Mutational analysis of a nanobody designed against an HxlR family regulator

The target was an HxlR family transcriptional regulator from Alphaproteobacteria.

Target sequence: MVLLGGAWTPNVIWYLSGGPRRFGELKSDMALISAKMLSARLKDMEDKGVITRTVMPTSPPSVEYALTDLGAELVPALKAIVSVGQRLKSRKAEIPAVLPQTG

Starting nanobody (the binder, numbered sequentially along the chain): QVQLQESGGGLVQPGGSLRLSCAASGFTVSDYIMSWVRQAPGEGREWVSVIYSKPDLIYYVDSVKGRFTIARDNVKNTLYLLMDSLKSDDTAVYYCAKRQILGRGYAKYYWGQGTQVTVSS

Folding the sequences together gives this model.
């Protein structure tokens, strides 16, 4: 999806579907993403109106991210994609090995 | 003037049921993303359920799925949390929250005062 471009965007939407999260919580949930990439992704999603960013008045201050209504509309689509992927893995038939080459 | 007032908490035995209410004034509940949040003693807050402005989009934390139901009553302008099969782990102060979107993707939350739910034998 061009509108949802960029790696990790579906993952962020998925983890936020259950409510607001702090940056560190998202980073922990997605251990392979770099902090720089996560920060850039969140900024892009904020600019596109998919998420909100709120500075909470705590000590120290904390920042929470949450889906907008638009962002939440993407969750059913992600569920459908995940469901199809699970079915494809479960239906793994004997797939012929890649045709042998001299090597 | 945005105001949220929770009620309906109390002491209940395990396996029991409660209905929490959040009476709202100063805004229309169906126009905003609404949430129930709980905080147990000595713990951080936990987002229990979120209901989006499109009622078909409702989320629950895994620990309450199948037991709790979030709902709106637009005539009474009230948010509900119907809690069944209560467990001791559900003991907490429960807060109603309204999310207001501010420019550039920022949000502000309005909170009620909370209502205590205690589940013990």
């Amino acid at each position: 999806m061009v509108l949802l471009g960029g790696a990790w965007t579906p993952n962020v939407i998925w983890y936020l579907s259950g409510g607001p999260r702090r940056f560190g919580e998202l980073k922990s949930d997605m251990a392979l993403i770099s902090a720089k990439m996560l920060s850039a992704r969140l900024k892009d999603m904020e600019d596109k109106g998919v998420i909100t960013r709120t500075v909470m008045p705590t000590s120290p201050p904390s920042v929470e991210y949450a889906l907008t209504d638009l962002g939440a509309e993407l969750v059913p689509a992600l569920k459908a994609i995940v469901s199809v992927g699970q079915r494809l893995k479960s239906r793994k038939a004997e797939i012929p090995a890649v045709l042998p080459q001299t090597g | 003037q945005v105001q949220l007032q929770e009620s309906g908490g109390g002491l209940v035995q395990p396996g029991g049921s409660l209905r929490l209410s959040c009476a709202a004034s100063g805004f229309t509940v169906s126009d905003y993303i609404m949430s129930w949040v709980r905080q147990a003693p000595g713990e951080g807050r936990e987002w229990v359920s979120v209901i989006y402005s499109k009622p078909d989009l409702i989320y629950y934390v895994d620990s309450v799925k199948g037991r709790f139901t979030i709902a709106r009553d637009n005539v009474k302008n009230t948010l509900y949390l119907l809690m069944d099969s209560l467990k001791s782990d559900d003991t907490a102060v429960y807060y109603c929250a309204k999310r207001q979107i501010l420019g550039r993707g920022y949000a502000k939350y309005y909170w009620g005062q909370g209502t205590q739910v205690t589940v013990s034998s």

All structures and binding outcomes described here are computed predictions, with no experimental measurements behind them.

Trial 1 introduced I33H+R104Y+G105D into the starting binder, the first parent. I33 in CDR1 had rested on target T68 and D69, while in CDR3, R104 had grazed target E46 and G105 had shared a backbone hydrogen bond with target R53. The combination was predicted to reduce binding. The variant could not be placed reliably on the target, so no single mutation could be blamed.

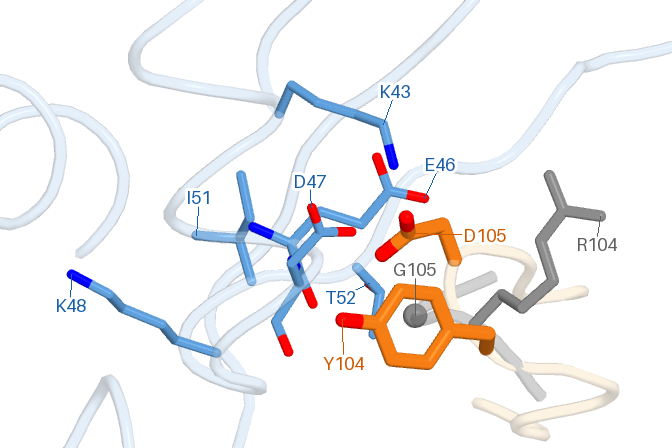
G105D and R104Y, overlaid on the parent's pose near target E46, I51 and T52, with old side chains in gray, new ones in orange and target residues in blue. Throughout, dashed lines are the polar contacts of just the one model drawn; only those that persist from model to model count as bonds in the text.

Trial 2 made Y52I in CDR2, where the tyrosine had lain against target A72. By the model's reckoning, the variant was a weaker binder than the parent. Its pose was uncertain, but a shorter, branched side chain may have been unable to reach the target helix as the ring had.

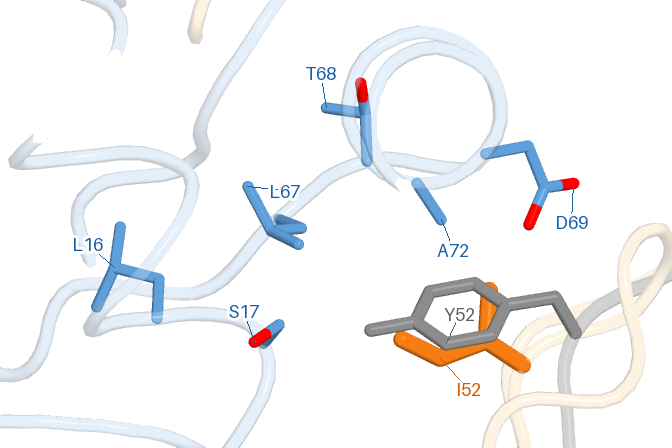
Y52I, shown with target L67, T68, D69 and A72.

Trial 3 tested I33L, altering the side chain that contacted target T68 and D69. Owing to this mutation, the complex was expected to weaken. No dependable arrangement of the chains emerged. Because leucine and isoleucine differ only in branching, the result suggested that shape mattered here beyond hydrophobicity.

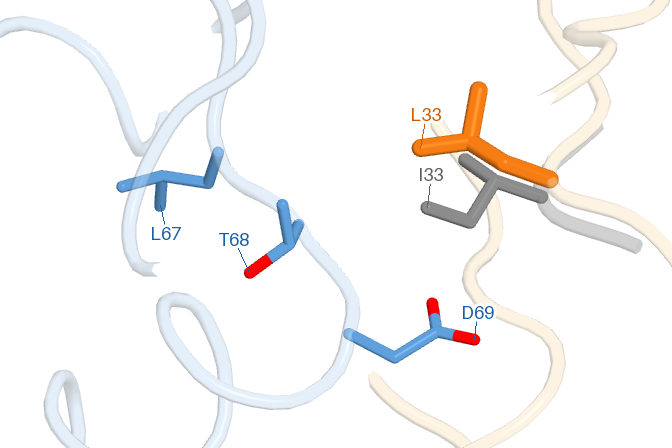
I33L beside target L67, T68 and D69.

Trial 4 combined L57D+G105P+Y109H. L57 had touched target A72 and P76, G105 had bonded to the backbone of target R53, and Y109 had leaned on target T54. The computed verdict was that the set destabilized binding. The new contacts were unresolved. A charge on a nonpolar patch and proline's lack of an amide hydrogen were both plausible costs.

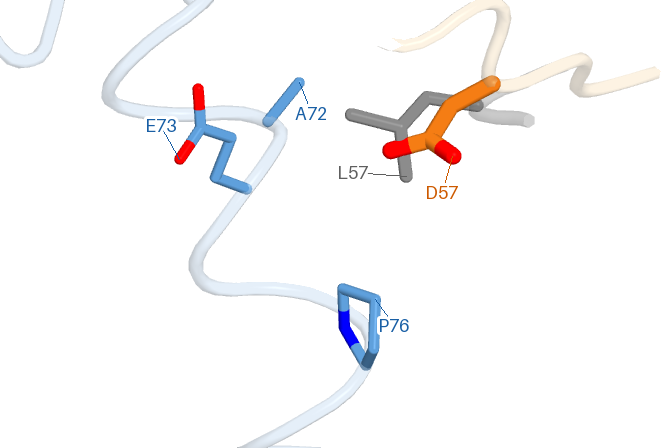
L57D, superimposed on the parent's pose, with target A72, E73 and P76.

Trial 5 comprised V50H+K54N+A107T. V50 had brushed target G19, K54 had lain against target E73, and A107 against target T52. In this variant, the predicted interaction with the target was essentially unaffected, and the parent was kept. H50 reached target P20 and binder Y59 gained contact with target G19 and P20, whereas N54 and T107 made only glancing contacts. Gains and losses may have cancelled.

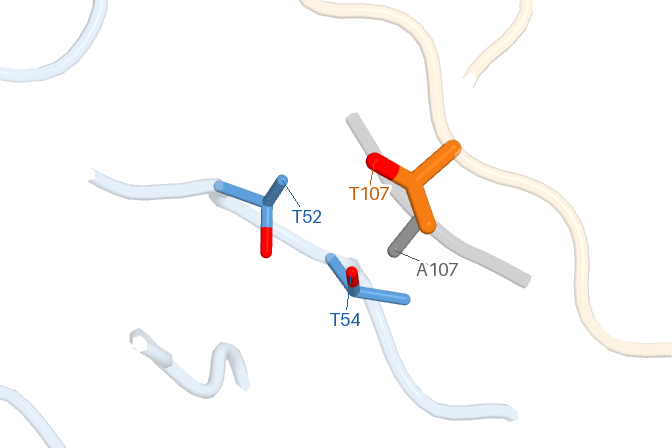
A107T next to target T52 and T54.

Trial 6 examined Y59N+R104T+G105H. Y59 had covered target S17 and G18, R104 had skimmed target E46, and G105 had paired with the backbone of target R53. The prediction was no appreciable change in binding, and the mutations were set aside. N59 kept the tyrosine's contacts and hydrogen-bonded to target S17, T104 stayed peripheral, and H105 exchanged the backbone bond for packing against target E46. That bond thus seemed replaceable, at least in this combination.

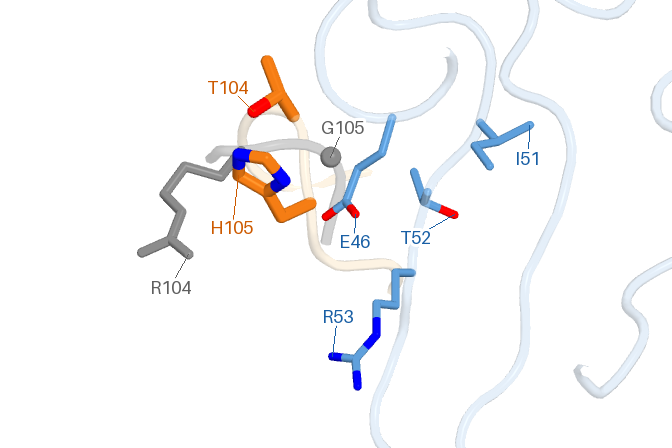
G105H and R104T with target E46, I51, T52 and R53.

Trial 7 made Y106E in CDR3, where the tyrosine had only grazed target T52. The model rated the variant a stronger binder than the parent, and it became the new parent. E106 itself had little contact beyond brushing target R53, but binder A107 gained a backbone hydrogen bond with that arginine, and binder Y59 reached target G19. Attraction between glutamate and arginine may have helped align CDR3 with the edge of the target strand.

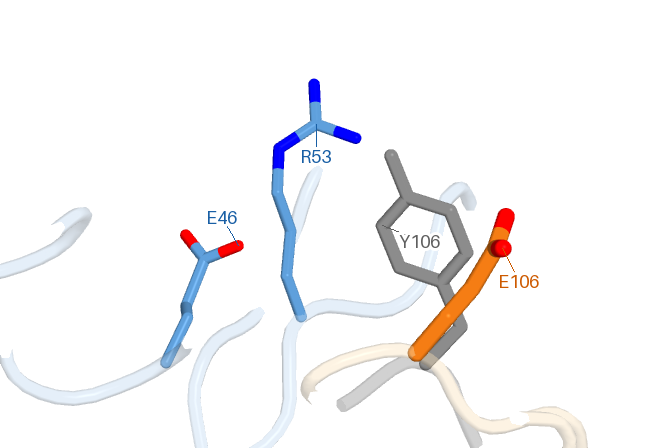
Y106E in relation to target E46 and R53.

Trial 8 introduced K54N+A107S+Y109G. In the new parent, the K54 backbone had bonded to target D69, A107 had touched target T52 and made backbone hydrogen bonds to target R53 and T54, and Y109 had covered target T54 and M56. With these mutations, the modelled complex stayed about as stable as before, and they were not carried forward. N54 hydrogen-bonded to target E73, S107 bonded along target T52 to V55, and G109 paired with the backbone of target V55. The added bonds may have been offset by loss of the Y109 ring and of contacts from binder I33 and Y52 to target T68.

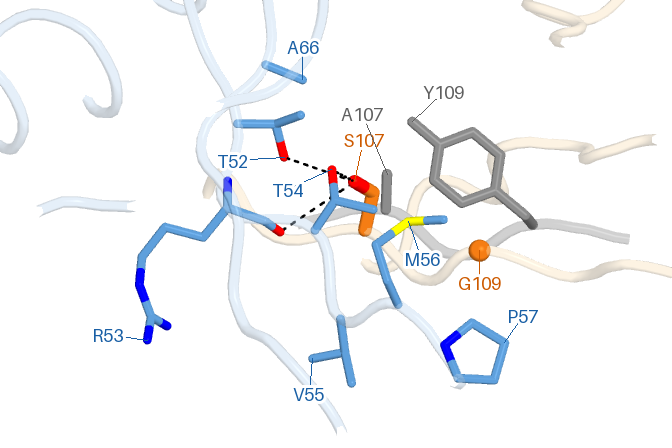
A107S and Y109G alongside target T52, R53, T54, V55 and M56.

Trial 9 altered CDR2 with S53N+K54F+P55R. S53 and the K54 backbone had hydrogen-bonded to target D69, and P55 had sat on target A72 and E73. The change was computed to be destabilizing for binding. N53 retained the bonds to target D69 and F54 met target E73, but R55 found no lasting partner and binder L57 lost touch with target V75. Replacing compact packing at position 55 with a long, charged side chain was one possible cause.

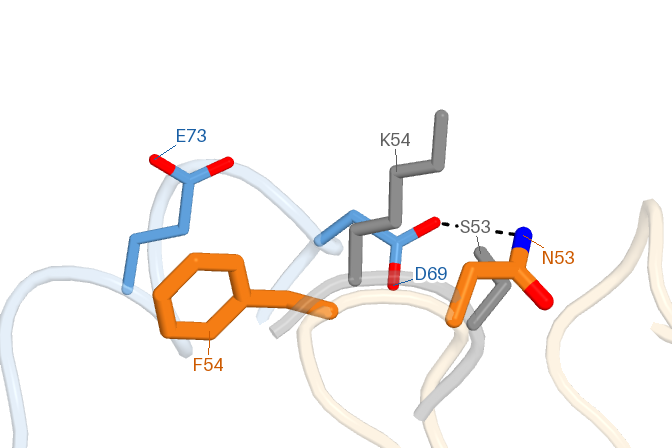
K54F and S53N near target D69 and E73.

Trial 10 tested Y52L+Y59N+E106D. Y52 had contacted target L67, T68 and A72, Y59 had covered target G18 and G19 while bonding to the backbone of the former, and E106 had lain near target R53. Under these mutations, interaction with the target was predicted to be strongly disfavoured. No reliable pose was obtained. Removal of the Y52 ring was a reasonable suspect given trial 2, although its effect was not isolated.

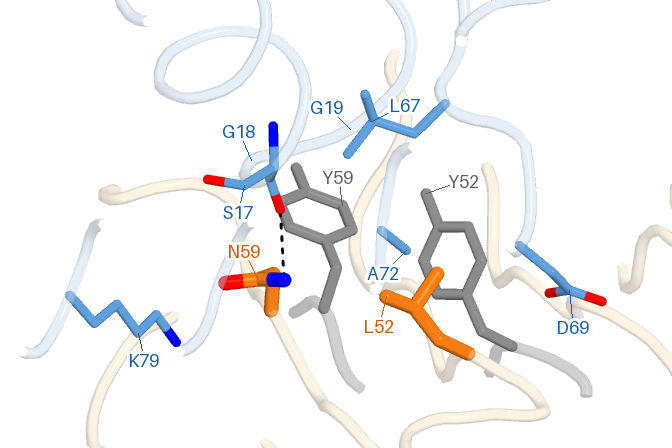
Y59N and Y52L with target S17, G18, G19, L67, D69 and A72.

Trial 11 examined K54Y+P55V+Y59I. K54 had made a backbone hydrogen bond to target D69, P55 had touched target A72 and E73, and Y59 had engaged target G18 and G19. The set was predicted to enhance binding and was adopted into the parent. Y54 and V55 each packed against target D69 and bonded to it through the backbone, with V55 also keeping the proline's contacts. I59 still covered the target glycines, without the tyrosine's hydrogen bond, and binder Y52 gained contact with target D69 and a bond to the backbone of target L67. CDR2 appeared to have settled more closely around the aspartate.

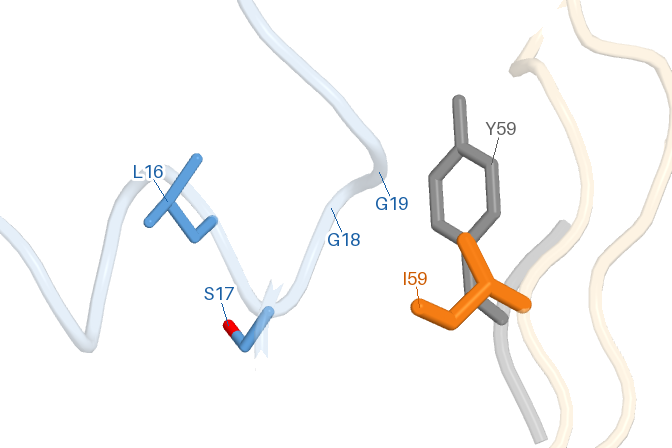
Y59I beside target L16, S17, G18 and G19.

Trial 12 made I59T at the residue lying over target G18 and G19. By the model's estimate, the variant bound about as well as the parent, which was retained. T59 kept the same contacts, and binder V50 reached target P20. Threonine shares isoleucine's β-branching, so compact shape probably mattered more here than a wholly nonpolar side chain.

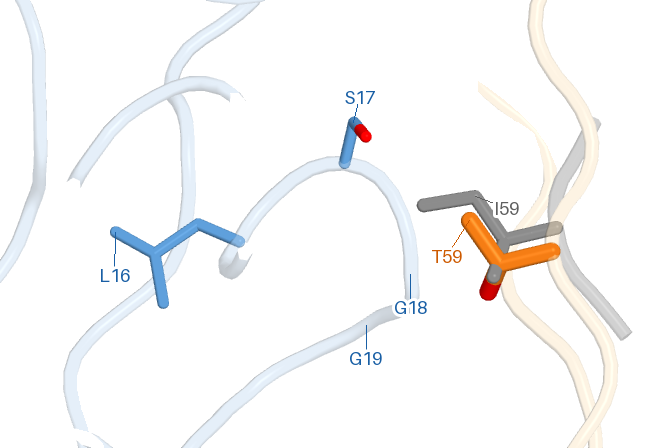
I59T with the target segment from L16 to G19.

Trial 13 combined S53N+Y54Q+G105Y. S53 and Y54 had both engaged target D69, and G105 had paired with the backbone of target R53. As a result of these mutations, the complex was expected to weaken markedly. Q54 preserved the tyrosine's contacts, but N53 lost its hydrogen bonds to target D69, Y105 traded the backbone pairing for contact with target G49, and binder I33 left target T68. Since N53 had kept its bonds in trial 9 and H105 had been tolerated in trial 6, simultaneous disturbance of CDR2 and CDR3 may have been responsible.

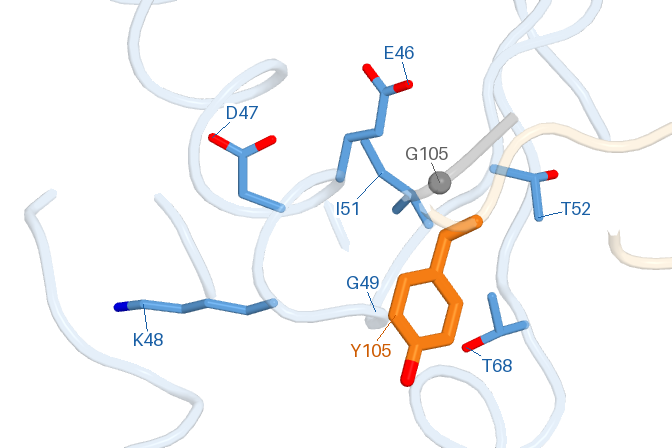
G105Y among target E46, G49, I51 and T52.

Trial 14 reversed a charge with E106R, where the glutamate had lightly touched target R53. The model's verdict was that the mutation destabilized binding. R106 only skimmed target T52 and R53, and binder A107 lost its backbone hydrogen bonds to target R53 and T54. Repulsion between the arginines may have pushed CDR3 off the strand, mirroring trial 7.

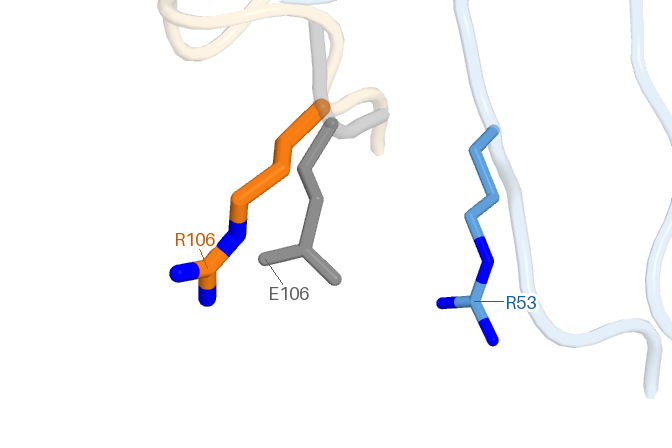
E106R and target R53.

Trial 15 restored the starting residue with I59Y, replacing the isoleucine on target G18 and G19. In this variant, the computed interaction was heavily disfavoured. Y59 extended to target P20 and binder G105 gained a backbone bond with target E46, yet binder Y52 lost its bond to the backbone of target L67. The larger ring may have shifted the binder out of its closer fit, which suggested that Y59I had contributed to the gain in trial 11.

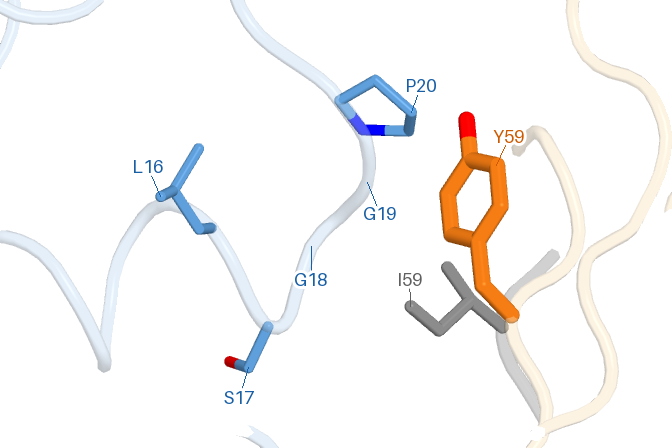
I59Y near target S17, G18, G19 and P20.

Trial 16 examined S53H. The serine had hydrogen-bonded to target D69 through both backbone and side chain. The prediction was reduced binding. H53 kept only the backbone bond, probably because the bulky imidazole could not take the place of a small hydroxyl next to the carboxylate.

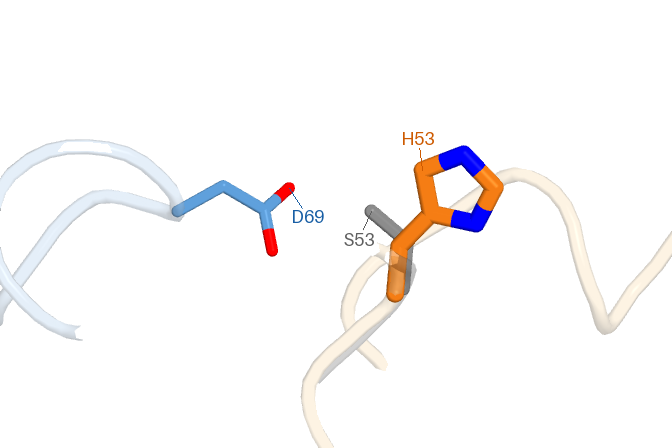
S53H with target D69.

Trial 17 made L57Y, where the leucine had contacted only target A72 in the current parent. The model judged the variant a stronger binder than the parent, and it was carried forward. Y57 spanned target S17, A72 and V75 and hydrogen-bonded to the backbone of target S17. Binder R99 also gained a hydrogen bond, and binder I101 a packing contact, with target T52. Tyrosine seemed to suit the site because its ring could cover nonpolar helix residues while its hydroxyl reached the neighbouring helix.

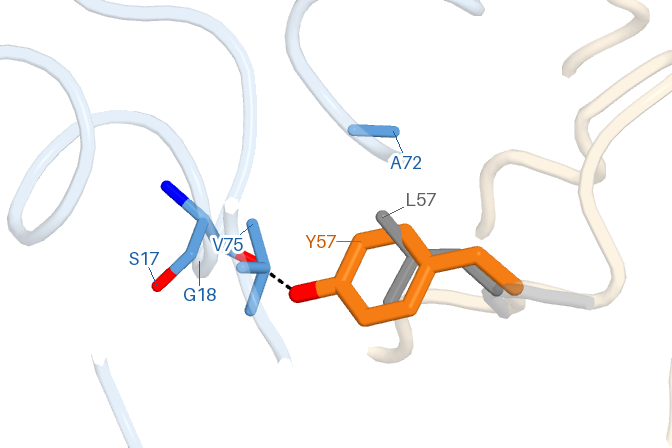
L57Y with target S17, G18, A72 and V75.

Trial 18 introduced Y52L+S53G+R99G. Y52 had lain across target L67, T68, D69 and A72, S53 had hydrogen-bonded to target D69, and R99 to target T52. Y52 and R99 had also bonded to the backbone of target L67. Owing to these mutations, the complex was predicted to weaken greatly. The variant could not be positioned with confidence, but each mutation removed a hydrogen-bonding side chain, and their joint loss was the likely cause.

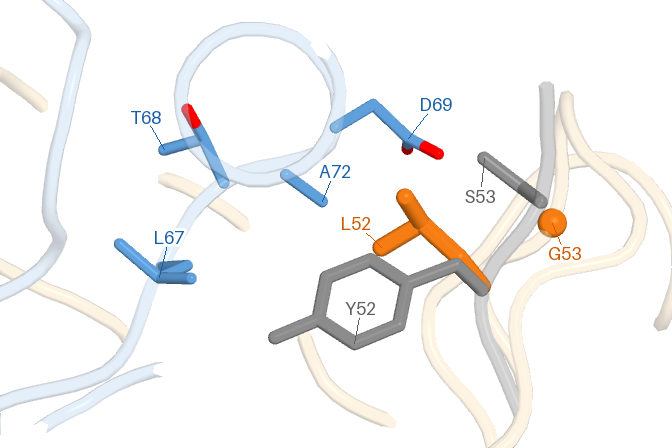
Y52L and S53G, overlaid on the parent's pose, with target L67, T68, D69 and A72.

The best design overall was that of trial 17, carrying K54Y+P55V+L57Y+Y59I+Y106E. It was predicted to bind far better than the starting design, with moderate confidence in the modelled interface.

Final sequence: QVQLQESGGGLVQPGGSLRLSCAASGFTVSDYIMSWVRQAPGEGREWVSVIYSYVDYIIYVDSVKGRFTIARDNVKNTLYLLMDSLKSDDTAVYYCAKRQILGRGEAKYYWGQGTQVTVSS

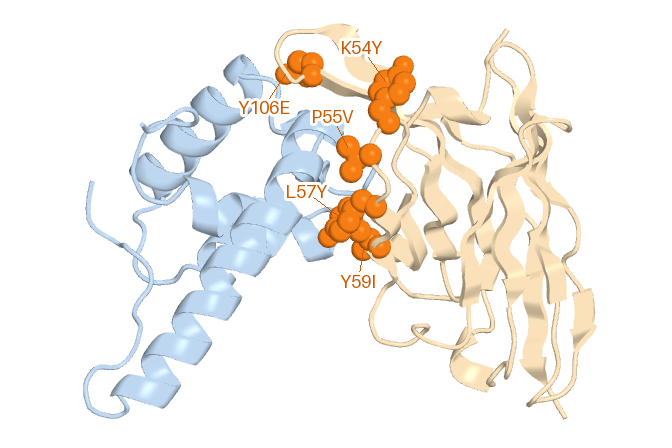
The whole final complex, with the target in pale blue, the binder in pale orange and side chains that differ from the start as orange spheres.

Taken together, the predictions favoured a binder whose CDR2 enclosed target D69 and covered the adjoining helix. The preferred binder residues were tyrosine at 52 and 57, each combining packing with a bond to the target backbone, a small hydroxyl at 53, and isoleucine at 33 in CDR1. Tyrosine at 54 and compact, nonpolar valine at 55 were favoured as part of a set, and position 59 suited a β-branched residue over target G18 and G19. In CDR3, the predictions favoured backbone pairing of G105 and A107 with target R53, supported by glutamate at 106, with R99, I101 and Y109 contacting the target strands. By the same predictions, the changes to avoid were an aliphatic residue at 52, leucine at 33, histidine at 53, arginine at 106 and a return to tyrosine at 59 in the remodelled CDR2.